A lysine sits on a loop just past a helix of DsbC, offering a positive charge beside a patch of nonpolar side chains. That surface of the Enterobacteriaceae thiol:disulfide interchange protein is the target of this antibody Fv. Every structure and binding change here is a computer prediction, and none has been measured.

Target: MKKGFMLFTLLAAFSGFAQADDAAIQQTLAKMGIKSSDIQPAPVAGMKTVLTNSGVLYITDDGKHIIQGPMYDVSGTAPVNVTNKMLLKQFECA

Starting Fv: VH: EVKLVESGGGLVKPGGSLKLSCAASGFTISSYDMSWVRQTADKRLEWVASITDYGIINYSGSVKGRFTISRDIARNILYLQMSSLRSEDTAMYYCARGSPSYPAFAYWGQGTLVTVSA VL: DVVVTQTPLSLPVSLGDQASISCRSSQSFEGLPLLENVEWYLQKPGQSPKLLIYKVSNRHSGVPDRFSGSGSGTDFTLKISRVEAEDLGVYYCFQFFMGLRTFGGGTKLEIK

Numbering runs sequentially along each chain, with no antibody scheme. Binder residues carry VH or VL, and unprefixed residues belong to DsbC.

In the starting model, the lysine, K35, forms salt bridges with VH D33 and VH D53. CDR-H2 lies against the helix at Q26, Q27 and A30, CDR-L3 covers K31 through G33, and CDR-L1 reaches from M32 to L57 and Q68. This Fv is the first working design, meaning the best so far, from which each variant is made and against which it is judged.

Here's what VH D53→A, VL L34→N, VL F96→Y and VL G99→T do to this binder: they lower predicted affinity. The alanine gives up a salt bridge to K35, and the asparagine replaces a leucine resting on L57 and Q68. The other mutations enlarge residues that meet K31. The model cannot place this variant reliably, and no single mutation can be blamed.

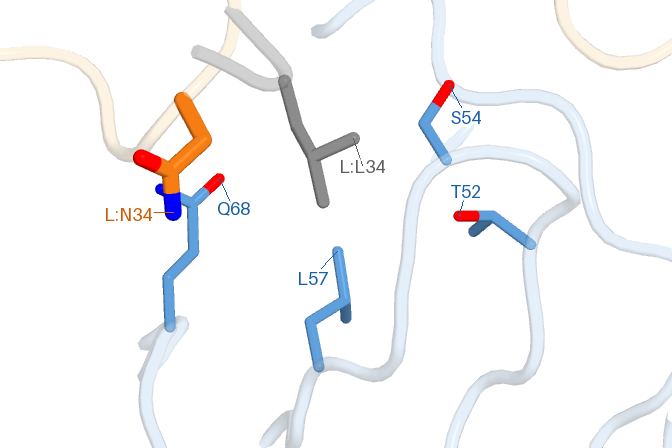
VL L34→N overlaid on the earlier pose near T52, S54, L57 and Q68, with the old side chain gray, the new one orange and target residues blue. Dashes in these pictures mark polar contacts in a single prediction; the description keeps to bonds found in a majority of the models.

My guess from the modelling is that VH Y54→G, VH I56→T and VL R101→N weaken binding. The tyrosine lies against Q26 and hydrogen-bonds to its backbone, the isoleucine covers Q27 and A30, and the arginine grazes A30. Smaller replacements plausibly leave the helix poorly covered, though their positions are uncertain.

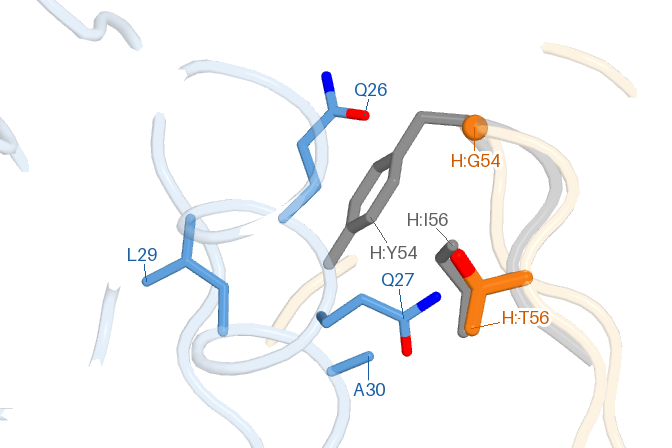
VH Y54→G and VH I56→T overlaid on the earlier pose, with Q26, Q27, L29 and A30.

Next is VL F96→S alone. Predicted verdict: loss. The CDR-L3 phenylalanine spreads across K31, M32 and G33, where the helix ends. Since glycine has no side chain, a flat ring can lie close to the backbone there. Serine probably cannot replace that surface, and no dependable binding mode emerges.

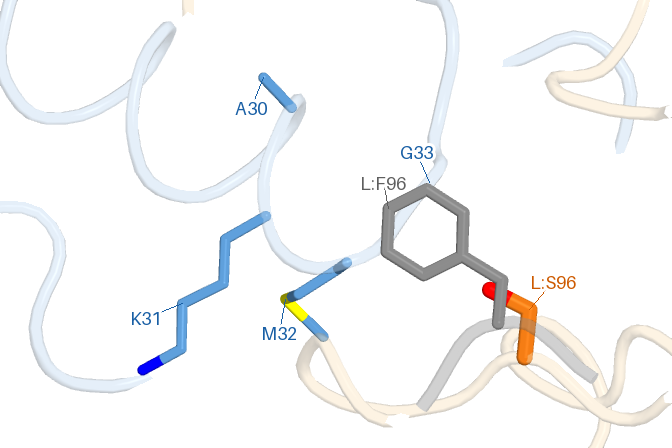
VL F96→S beside A30, K31, M32 and G33.

Together, VH S99→N, VH S101→T, VL F96→N and VL G99→N lower the computed affinity. In the working design, VH S99 brushes K35, VH S101 hydrogen-bonds to N53, and VL G99 pairs its backbone with that of K31. The new contacts are unresolved. Losing the VL F96 ring again may be enough to explain the result, so we learn little about the serines.

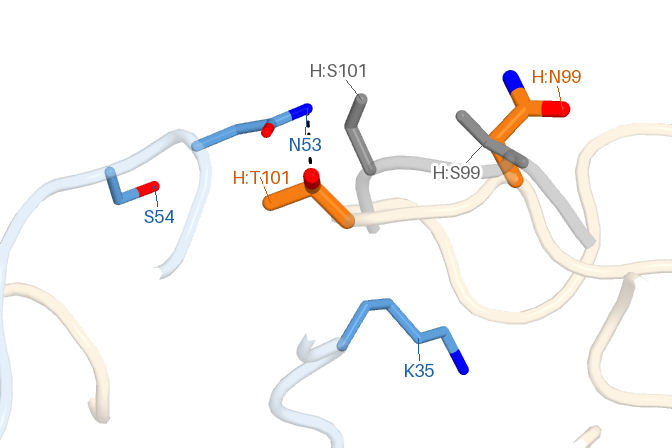
VH S101→T and VH S99→N with K35, N53 and S54.

I expect VH D33→Y, VH I56→L, VH S99→Y and VL F96→D to weaken binding. K35 loses an acidic partner and gets bulky tyrosines as neighbors, the side chain over Q27 and A30 changes shape, and a charge replaces the ring at the helix end. Any of these could hurt, and the modelled complex is too uncertain to say which.

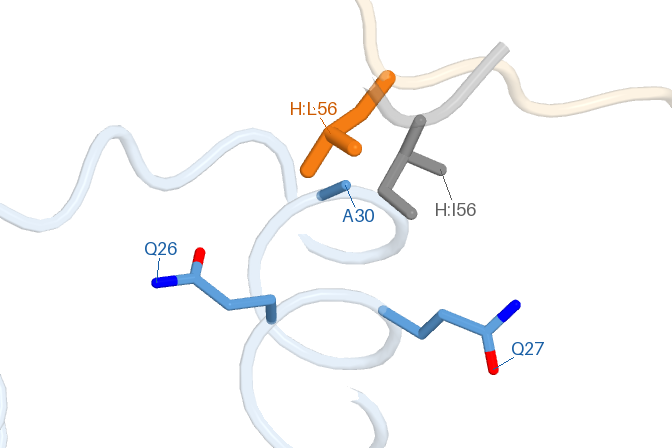
VH I56→L next to Q26, Q27 and A30.

Now take VL L100→K. Predicted verdict: gain. Neither leucine nor lysine keeps a steady contact with DsbC from this CDR-L3 position. Elsewhere, VH I56 picks up Q26, VL L34 picks up G55 and VL L35 reaches L57, while VL N37 loses its hydrogen bonds to the M32 and G33 backbone. The effect may be indirect, as the contacts give no clear cause. The lysine joins the working design.

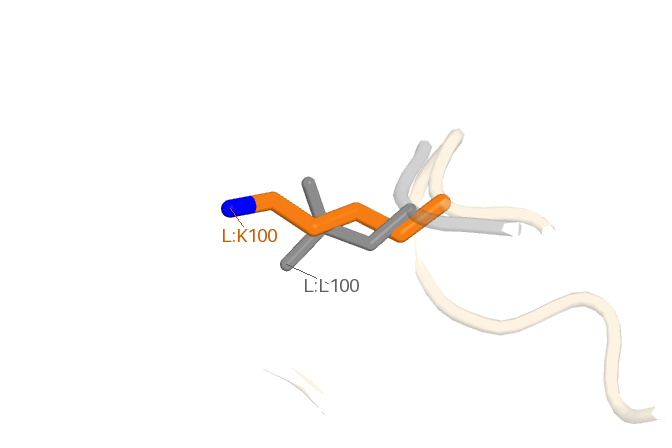
VL L100→K, with no target residue close enough to draw.

Here's what VL L32→F does: it lowers predicted affinity. This CDR-L1 leucine only skims I66 and Q68, whereas the ring settles against M32 and Q68, and VL N37 regains its bond to M32. However, VL L34 leaves G55, VL L35 leaves L57, and VH Y54 loses a hydrogen bond it now makes to the A30 backbone. With these neighbors, fitting the ring seems to cost more than it returns.

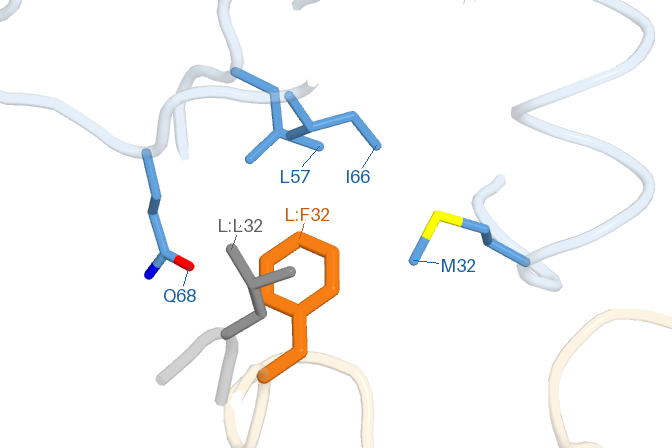
VL L32→F among M32, L57, I66 and Q68.

The prediction is that VH D53→N, VH Y102→L, VL L32→I and VL G99→H weaken binding greatly. Asparagine keeps aspartate's shape but drops the charge facing K35, and histidine adds bulk where glycine's backbone bonds to K31. These look likelier causes than changing the faint contacts of VH Y102 with K35 or VL L32 with I66 and Q68, but there is no trustworthy structure to check.

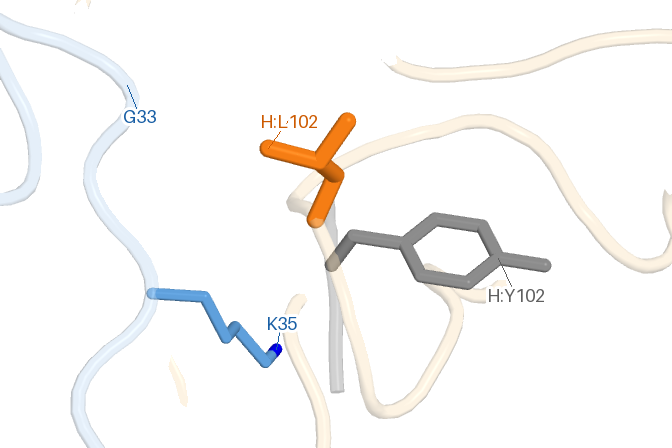
VH Y102→L near G33 and K35.

For VH Y54→K, VH P103→T and VL L32→F, the computed verdict is roughly neutral. The lysine keeps Q26 but gives up S36 and the bond to A30. The threonine adds K35 to proline's contact with G33. The phenylalanine again meets M32 and Q68, while neighboring leucines lose I34, G55 and L57, and VL N37 recovers its bonds to the backbone. Gains and losses may cancel, and the working design stays put.

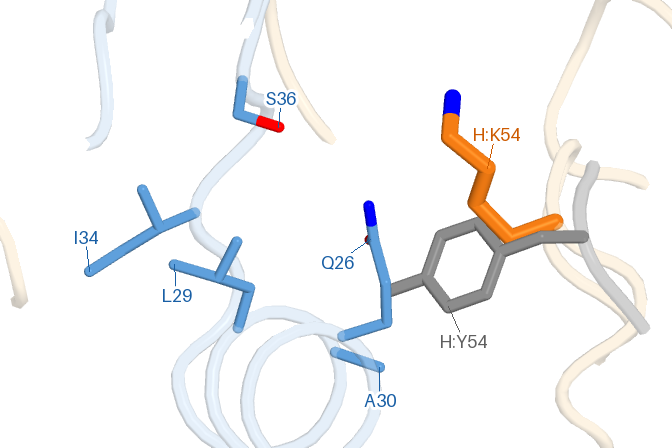
VH Y54→K with Q26, L29, A30, I34 and S36.

Combining VH I56→N, VH Y102→F, VL P33→Y and VL G99→R lowers predicted affinity sharply. VH Y102 and VL P33 only graze K35 and Q68, respectively. More suspect are a polar amide replacing the isoleucine on Q26, Q27 and A30, and a long arginine replacing the glycine at K31. That remains an inference, since the model finds no convincing placement.

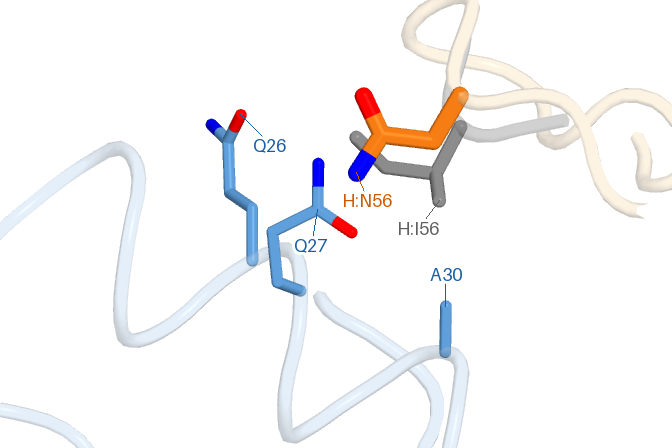
VH I56→N overlaid on the earlier pose, with Q26, Q27 and A30.

I expect VH T52→D, VH Y54→K and VH I56→N to weaken binding. Here CDR-H2 loosens its hold on the helix. The aspartate trades a glancing contact with A30 for one with K35, the lysine hardly reaches Q26, and the asparagine retains none of isoleucine's packing. VH S101 gains a hydrogen bond to N53, but VL L35 loses L57. This face of the helix appears to prefer a nonpolar partner.

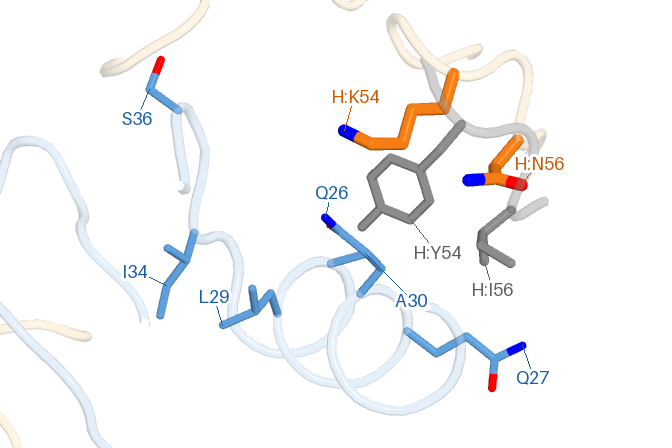
VH Y54→K and VH I56→N with Q26, Q27, A30 and S36.

Consider VH Y54→K alone. Predicted verdict: about neutral. Lysine's long hydrocarbon stem can rest against Q26, and losing the tyrosine's contact with S36 and hydrogen bond to A30 costs little. The ring therefore seems dispensable, although with no gain the mutation is not adopted here.

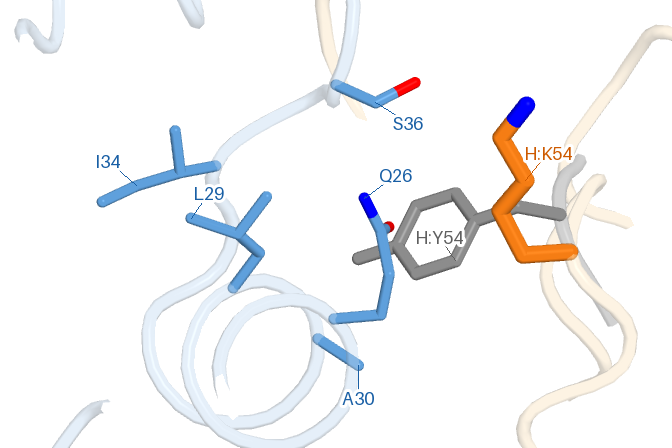
VH Y54→K beside Q26, L29, A30, I34 and S36.

Here's what VH Y54→K, VH P103→T, VL L34→N and VL L35→W do: they raise predicted affinity. Where VL L35 touches M32, I34 and L57, tryptophan spreads over I34, T52, S54, G55, L57 and Q68 and hydrogen-bonds to T52. A broad ring with an NH donor suits this mixed nonpolar and polar surface. The asparagine yields much of that ground, only brushing S54, while the lysine holds Q26 and the threonine meets G33 and K35.

Packing also appears between VH D33 and K35, VH S101 and N53, and VL L32 and M32. The tryptophan is a tempting explanation, but it is not tested alone. All four mutations enter the working design.

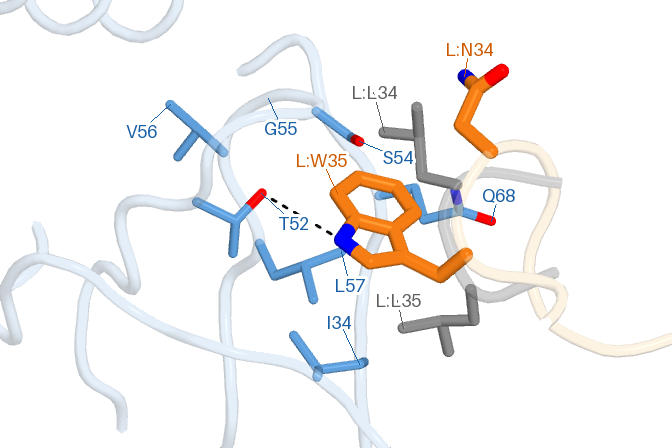
VL L35→W and VL L34→N with I34, T52, S54, G55, L57 and Q68.

My guess from the modelling is that VH N58→Q, VL L32→F and VL E36→Q strengthen binding. The longer VH Q58 reaches A30 and hydrogen-bonds to its backbone, where asparagine makes no lasting contact. VL F32 keeps the leucine's current contacts with M32, I66 and Q68, but not L57. VL E36→Q removes a charge, with neither residue steadily touching DsbC. VH D33 loses its packing against K35, and the VL P33 backbone loses a bond to Q68.

The phenylalanine, unfavorable alone earlier, may suit the remodelled loop or may simply be carried by its companions. All three mutations are kept.

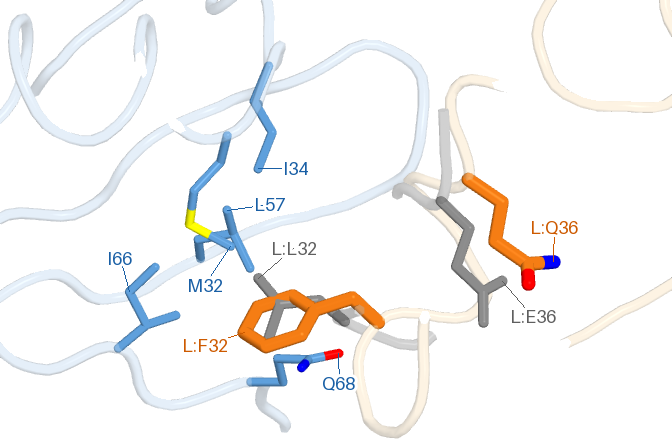
VL L32→F and VL E36→Q with M32, I34, L57, I66 and Q68.

For VH D33→Q, VH Q58→R, VH P100→R and VL N34→Q, the predicted verdict is a large loss. K35 loses an acidic partner, and a proline at its edge becomes an arginine that could repel it. The other mutations alter the glutamine bonded to A30 and the asparagine whose backbone now bonds to S54. Charge is a plausible cause, though the variant's geometry is unresolved.

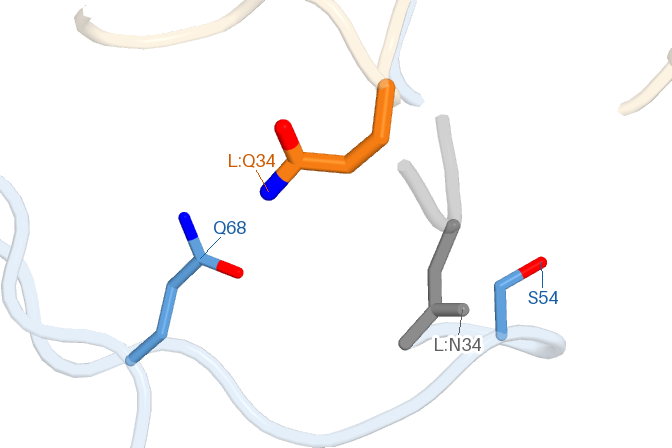
VL N34→Q overlaid on the earlier pose, with S54 and Q68.

The best design carries VH Y54→K, VH N58→Q and VH P103→T, along with VL L32→F, VL L34→N, VL L35→W, VL E36→Q and VL L100→K. It is predicted to bind far better than the start, with moderate confidence in its interface.

Final Fv: VH: EVKLVESGGGLVKPGGSLKLSCAASGFTISSYDMSWVRQTADKRLEWVASITDKGIIQYSGSVKGRFTISRDIARNILYLQMSSLRSEDTAMYYCARGSPSYTAFAYWGQGTLVTVSA VL: DVVVTQTPLSLPVSLGDQASISCRSSQSFEGFPNWQNVEWYLQKPGQSPKLLIYKVSNRHSGVPDRFSGSGSGTDFTLKISRVEAEDLGVYYCFQFFMGKRTFGGGTKLEIK

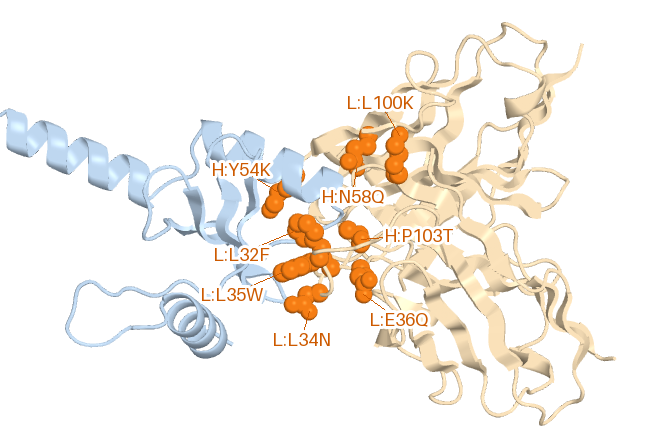
The final complex, with DsbC pale blue, the binder pale orange and side chains that differ from the start as orange spheres.

So what does DsbC want? The predictions favor acids at VH D33 and VH D53 around K35. Along the helix they favor nonpolar VH I56, with VH Q58 reaching the A30 backbone, while VH position 54 accepts tyrosine or lysine. At the helix end they favor aromatic VL F96 and tiny VL G99, with VL F97 and VL M98 against M32. Over T52, L57 and Q68, the preferred combination puts broad VL W35 beside small, polar VL N34. VL F32 appears to depend on context, and VL K100 helps without a steady contact of its own.

The clearest thing to avoid is trading the VL F96 ring for a small polar side chain. On the less direct evidence of combined mutations, the predictions also argue against neutralizing the acids around K35, making VH I56 polar, or adding a side chain at VL G99.